# Mutational analysis of a minibinder against AF_0947

The target was the putative RNase AF_0947 from Archaeoglobus fulgidus.

Target sequence: MRRRRYLEKLEWVEREINFATEHAMSDEVRKRAVLYSIMTAVEVVMDIVAMLVKDLGKQVEDDYTNISKLLEECVIEESEAELLRRYNGLRNAIAHHYNHLDLSKVERALTQLDELYEVAVKLVKTADKLAG

Starting binder: MTARERAEERFERWFREMGPEEIADRVFEVAAEADRIRAKDRDSEAADELRELGRELLERVIEEADQ

Structure prediction before any mutation:
Amino acid sequence: MRRRRYLEKLEWVEREINFATEHAMSDEVRKRAVLYSIMTAVEVVMDIVAMLVKDLGKQVEDDYTNISKLLEECVIEESEAELLRRYNGLRNAIAHHYNHLDLSKVERALTQLDELYEVAVKLVKTADKLAG
Amino acid sequence: MTARERAEERFERWFREMGPEEIADRVFEVAAEADRIRAKDRDSEAADELRELGRELLERVIEEADQ
């Protein structure tokens, strides 16, 4: 059940990353669709982070604090923590300020989504090892 | 009536009353609703369903805009 929940979330992340890379931001509808895909993919990665923090026996807090807890526990490396924080910042910007969003940051983020997915996979594999 | 059924009824109203760009903006209202639910229960299936419905709405808007 817990393993299935991790895998369902990883499937969402993969699906949304594929959507975001398959569509150009060529008009206002597609721009919003791509932004939604990035936002929800990152949101679900943060869910995976929080689930793993809880499974490690730690208190779940805000997303940035949860990332720091995984770094402190040596689950992720500093570069991976920095990547997660960068995407979480983008997710927050999309959620609150998408009309004022710097599209160059979005374009850069689109080129790094495979790295985000790899971190998500690593977290799910870590959770699987904890379950035995 | 489930959260999914309520959202679907709302989406049909939006398609009757709004253009595609306005509907696409409304997707972020669905996301905000999901966030409020997750603030109370991070593992909520209702929040997951709303996130899925937002994606389905955007796909439908794109299909209809493609003429």

All structures and binding outcomes described here were computed predictions, not experimental measurements.

## The charged centre and its flanks

The starting binder served as the template for a mutant with arginine in place of Asp35, glycine in place of Arg55 and aspartate in place of Glu59. On the target, Asp35 had paired with Arg91 near Glu43, Arg55 had paired with Glu16 and lain against Trp12, and Glu59 had grazed Phe19. The mutant ranked level with the template. Arg35 formed a salt bridge with target Glu43, perhaps offsetting the contacts lost with Arg55.

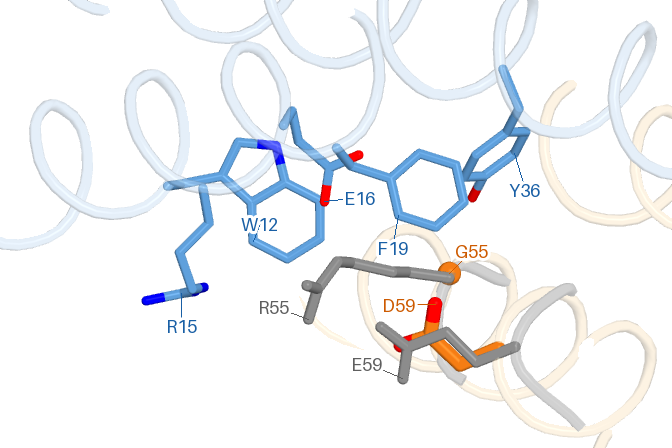
Glycine in place of Arg55 and aspartate in place of Glu59 near target Trp12, Glu16 and Phe19, with old side chains gray, new ones orange and target residues blue. Each close-up shows one of several predicted models, with close polar atoms joined by dashes; some don't hold up in repeat predictions, and the text doesn't count them.

The next mutant had arginine in place of Glu21, which had touched target Glu28, glutamine in place of Asp35, and methionine in place of Arg51, which had bridged target Glu43 and Asp47. Predicted binding was essentially unchanged. Met51 lost the salt bridges but still rested against target Trp12, Thr40 and Val44, suggesting that packing supplied much of this position's value.

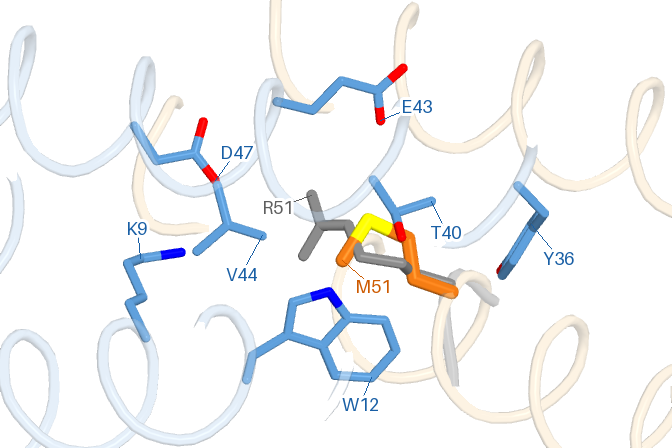
Methionine in place of Arg51, among target Trp12, Thr40 and Val44.

Aspartate was introduced in place of both Glu52, a partner of target Trp12 and Arg15, and Ile62, which had leaned on target Arg30. The calculation disfavored the pair. Asp52 kept both partners and Asp62 paired with Arg30, but binder Leu58 left target Ala33. A salt bridge may have been a poor exchange for nonpolar packing.

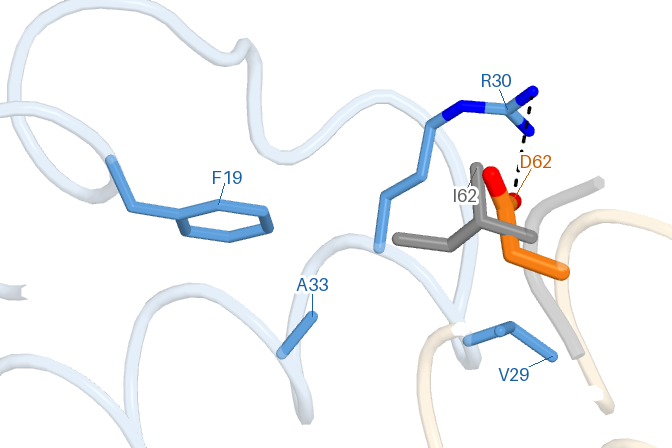
Aspartate in place of Ile62, near target Arg30 and Ala33.

Histidine in place of Arg42 was combined with tyrosine in place of Asp48 and tryptophan in place of Arg51. Arg42 had bridged target Asp47 and Asp63, and Asp48 had paired with target Lys9. This mutant ranked lower. His42 hydrogen-bonded to Asp47, while Tyr48 and Trp51 both pressed on target Trp12 and Val44, possibly crowding that surface.

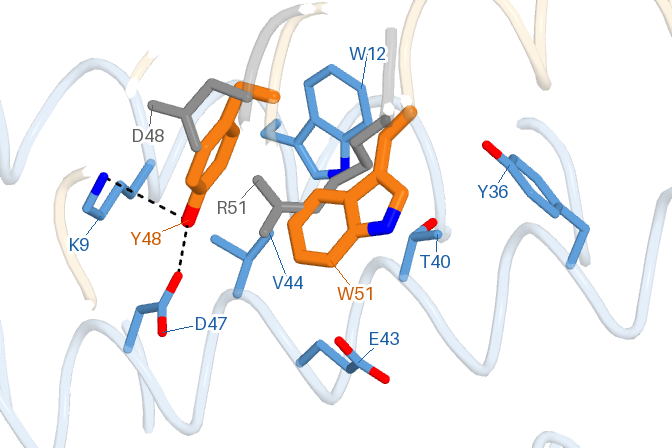
Tryptophan in place of Arg51 and tyrosine in place of Asp48, near target Lys9 and Trp12.

Another mutant carried glutamine in place of Asp25, histidine in place of Arg38 and asparagine in place of Arg55, residues formerly paired with target Arg32, Asp47 and Glu16, respectively. It was predicted to bind more weakly. His38 and Asn55 hydrogen-bonded to target Glu43 and Glu16, which probably failed to compensate for the lost salt bridges and Asp25's hydrogen bond to target Tyr98.

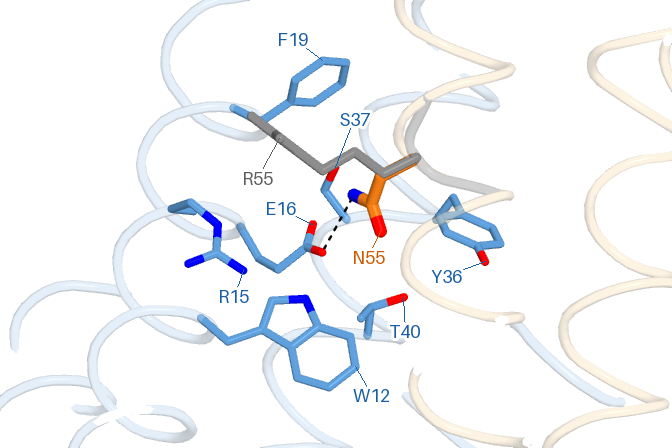
Asparagine in place of Arg55, near target Glu16 and Tyr36.

Aspartate in place of Ala24 accompanied glutamine in place of Asp43. The alanine had sat against target Arg32, and Asp43 had paired with target Arg5. The mutant was far inferior by the score. Both new residues kept those neighbours, but the Arg5 salt bridge disappeared and binder Val27 left target Tyr36. A larger, charged residue at position 24 may have unsettled the binder's second helix, although neither mutation was isolated.

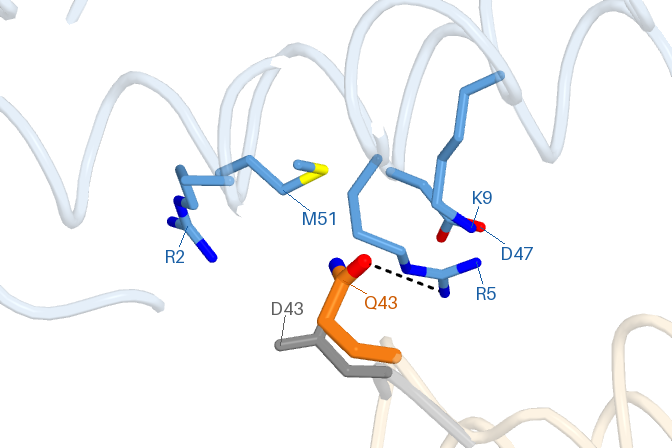
Glutamine in place of Asp43, near target Arg5 and Met51.

Phenylalanine was tried in place of Arg51, with glutamine in place of Asp66, the salt-bridge partner of target Arg30. The calculation showed no clear preference. Gln66 scarcely reached Arg30, while Phe51 lay against target Trp12 and Glu43, again suggesting that packing could substitute for charge at position 51.

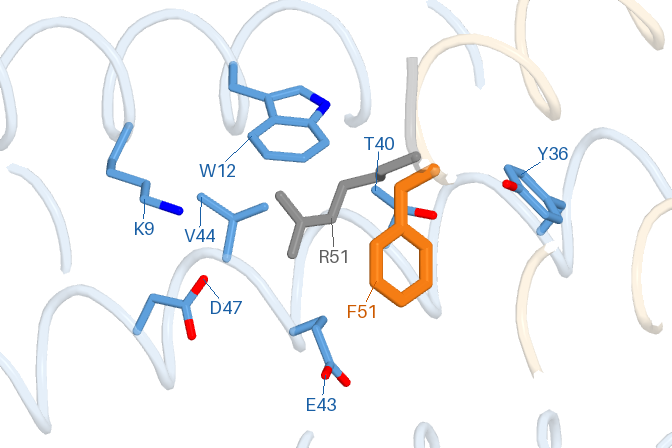
Phenylalanine in place of Arg51, beside target Trp12 and Glu43.

Histidine in place of Met18, which had no lasting target contact, came with glutamate in place of both Asp35 and Arg51, neighbours of target Glu43. The combination was disfavored. His18 stayed clear of the target and Glu35 still paired with target Arg91. Glu51, however, brought a negative charge beside Glu43, making repulsion a plausible cause.

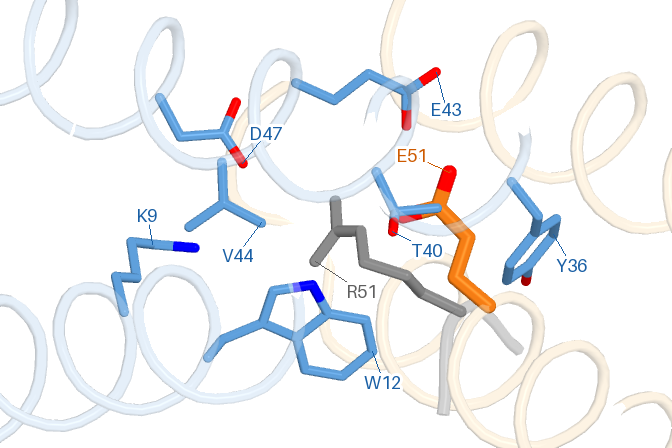
Glutamate in place of Arg51, near target Glu43 and Asp47.

## The loop and the surface around target Tyr36

Valine in place of Arg42 was paired with alanine in place of Val61. Arg42, in the binder's loop, had contacted target Asp47, Ala50 and Asp63, and Val61 had touched target Val29. The mutant ranked higher and became the template. Val42 settled against Asp47 and Ala50, binder Arg38 took over the Asp63 salt bridge, and Ala61 only brushed Val29. A compact nonpolar residue may have suited the loop, though either mutation could have contributed.

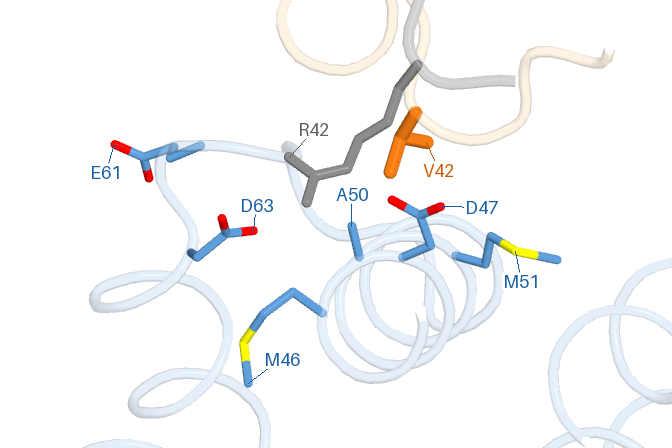
Valine in place of Arg42, near target Asp47, Ala50 and Asp63.

This template received isoleucine in place of Val27 and tyrosine in place of both Phe28 and Arg51. All had contacted target Tyr36, and Phe28 had also lain among target Arg32, Met39 and Tyr98. The mutant ranked far lower. It could not be placed reliably on the target, so its contacts offered no explanation; added bulk in a close-fitting site was one possibility.

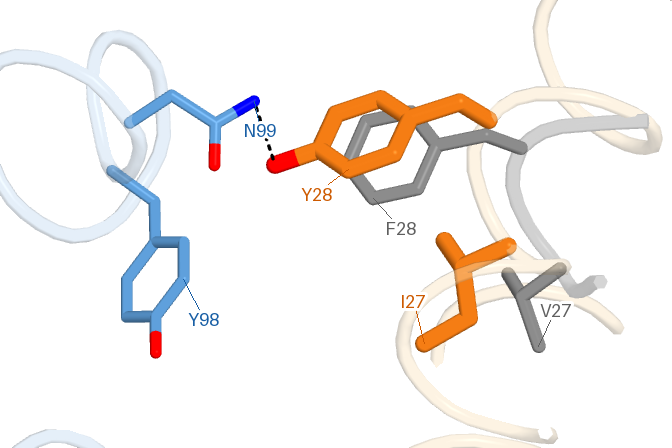
Tyrosine in place of Phe28 and isoleucine in place of Val27, with target Tyr98 and Asn99 and the old binder superimposed on the new pose.

Aspartate in place of both Glu21 and Glu59 was combined with phenylalanine in place of Leu58. On the target, Glu21 had touched Glu28 and Val29, Glu59 had grazed Phe19, and Leu58 had rested on Ala33 and Tyr36. The ranking hardly moved. Asp21 hydrogen-bonded to the Val29 backbone, and Phe58 kept leucine's partners while adding target Arg32, so the ring apparently fitted.

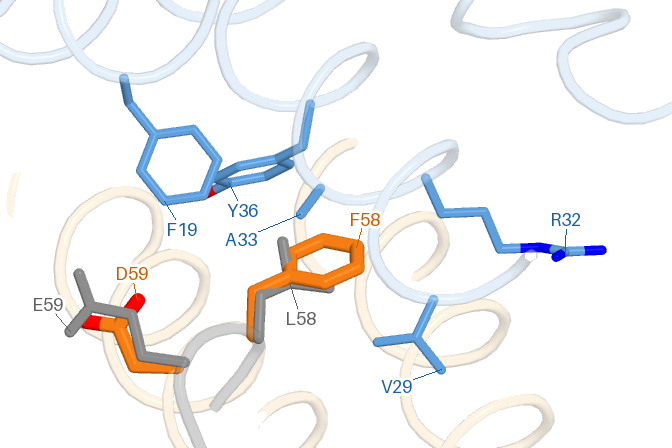
Phenylalanine in place of Leu58 and aspartate in place of Glu59, near target Phe19, Ala33 and Tyr36.

## The helical contacts and their margins

Serine in place of Asp35, leucine in place of Glu59 and valine in place of Ala65 were introduced together. Asp35 had lain near target Glu43 and Arg91, while the others had only skimmed target Phe19 and Val29. The mutant was slightly favored and became the template. Ser35 hydrogen-bonded to Glu43, Leu59 packed against Phe19, and Val65 against Val29. Reduced repulsion and fuller nonpolar contact may have narrowly outweighed lost salt bridges, including that to Arg91.

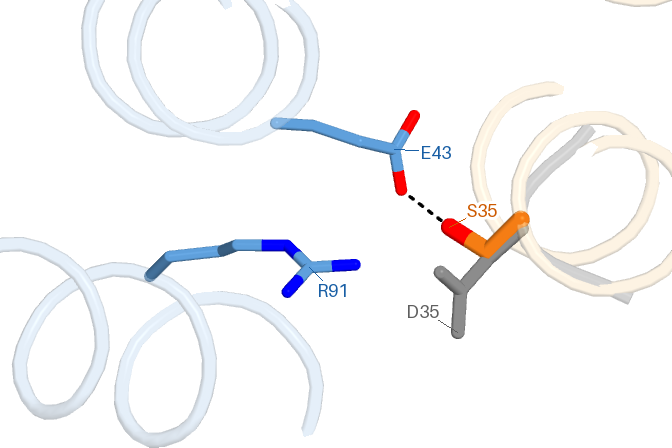
Serine in place of Asp35, near target Glu43 and Arg91.

The next mutant had alanine in place of Lys40, phenylalanine in place of Arg51 and arginine in place of Gln67. Only Arg51 had engaged the target steadily, around Trp12, Glu43 and Asp47. Predicted affinity stayed about the same. Phe51 again traded salt bridges for ring packing against Trp12 and Glu43.

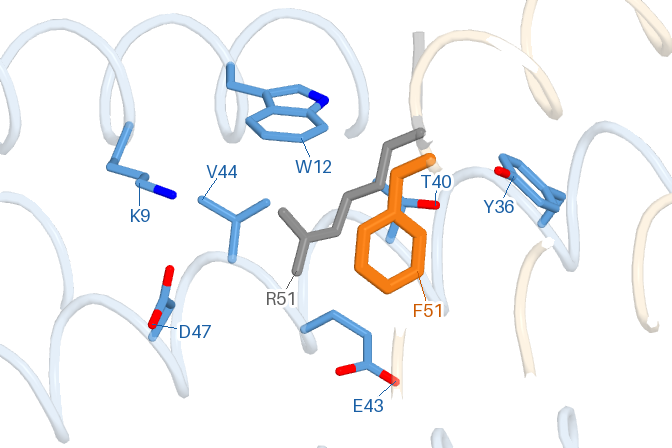
Phenylalanine in place of Arg51, near target Trp12, Glu43 and Asp47.

Alanine in place of Lys40 and arginine in place of Gln67, both outside the interface, were then tested with Arg51 intact. This mutant was likewise equivalent by the score. Neither new residue held a target contact, and comparison with the preceding mutant implied that Phe51 itself was roughly neutral.

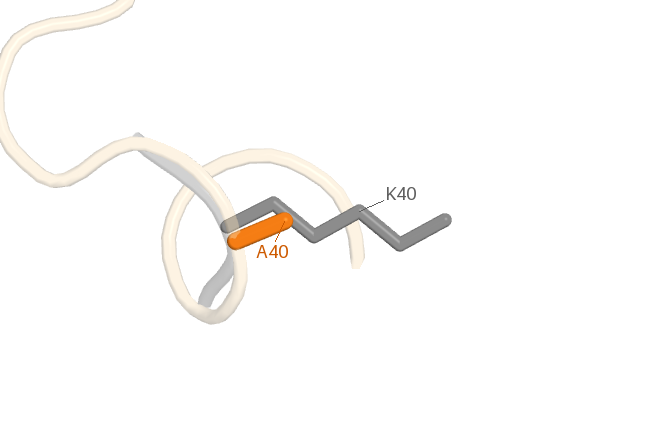
Alanine in place of Lys40, with no target residue close enough to draw.

Tyrosine was put in place of both Ala24, which had touched target Val29 and Arg32, and Arg38, which had bridged target Asp47 and Asp63. The mutant was predicted to bind far more weakly. Tyr38 lay against target Asp47 and Ala50, and Tyr24 against target Arg32 and Tyr98, while binder Asp25 lost its salt bridge to Arg32. As with aspartate earlier, enlarging position 24 may have displaced neighbouring contacts.

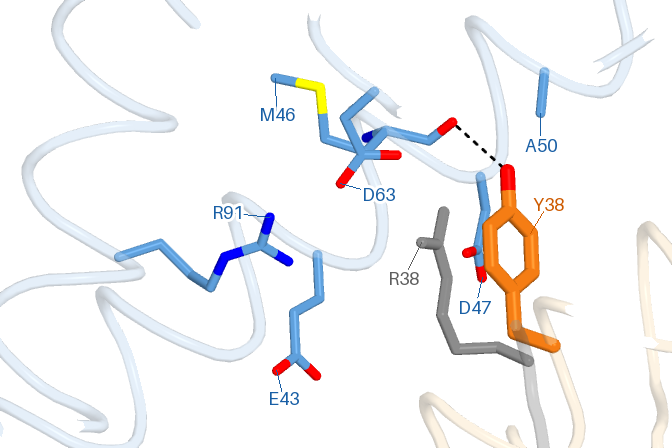
Tyrosine in place of Arg38, near target Asp47, Ala50 and Asp63.

Leucine in place of Ile37, alanine in place of Lys40 and tyrosine in place of Leu57 altered positions without persistent target contacts. The mutant was superior by the score and became the template. The new residues also stayed off the target, so direct contacts did not explain the gain. Binder Val42, however, now met target Met51, Lys54 and Val60, suggesting that the loop had shifted.

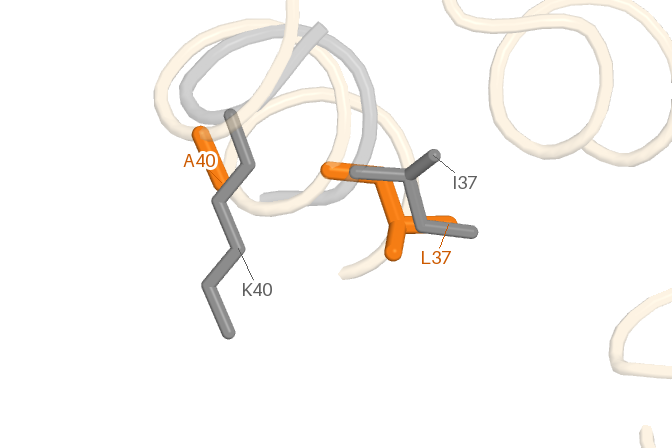
Leucine in place of Ile37 and alanine in place of Lys40, with no target residue close enough to draw.

Tyrosine in place of Arg38 was combined with histidine in place of Arg51; between them, these arginines had paired with target Glu43, Asp47 and Asp63. The mutant ranked alongside the template, which was retained. Tyr38 lay against Glu43 and Asp47, while His51 hydrogen-bonded to Glu43 and touched target Trp12. Tolerance of Tyr38 here pointed to Tyr24 as the earlier liability, although the backgrounds differed.

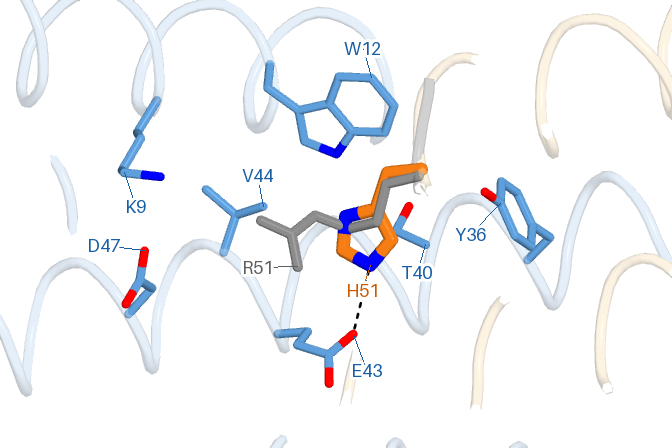
Histidine in place of Arg51, near target Trp12, Thr40 and Glu43.

## The interface as a whole

The best design carried Ser35, Leu37, Ala40, Val42, Tyr57, Leu59, Ala61 and Val65. It ranked far above the starting binder, and its interface was predicted with confidence.

Final binder: MTARERAEERFERWFREMGPEEIADRVFEVAAEASRLRAADVDSEAADELRELGREYLLRAIEEVDQ

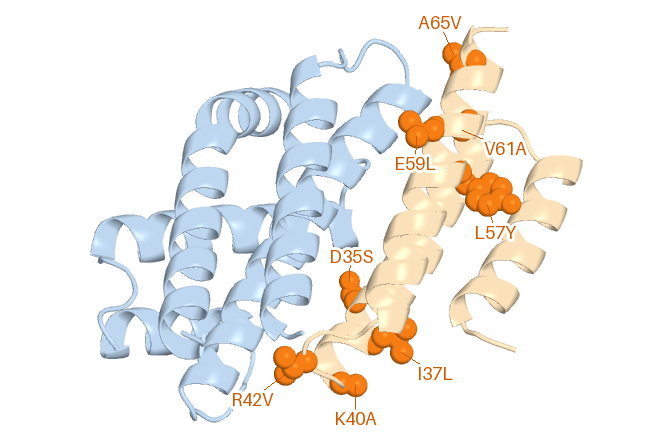
The final complex, with the target pale blue, the binder pale orange and side chains that differ from the start as orange spheres.

The predictions favored a binder whose second and third helices laid nonpolar side chains along the target: Val27, Phe28 and Leu58 around target Tyr36, and Leu59, Ile62 and Val65 against target Phe19, Arg30 and Val29. They also favored combinations containing a small hydrogen-bonding residue at binder position 35 and a compact hydrophobic one at 42. Complementary charges completed the interface, with binder Asp25 facing target Arg32, Asp43 and Asp48 facing target Arg5 and Lys9, and Arg38 and Arg55 facing acidic target residues. Binder position 51 accepted arginine, methionine, phenylalanine or histidine, each packed against target Trp12.

The calculation disfavored mutants that enlarged binder Ala24, added bulk at positions 27 and 28 or at 48 alongside an aromatic residue at 51, placed an acid at 51 or 62, or neutralized positions 25, 38 and 55 together. Because these mutations came in groups, their individual costs remained inferences.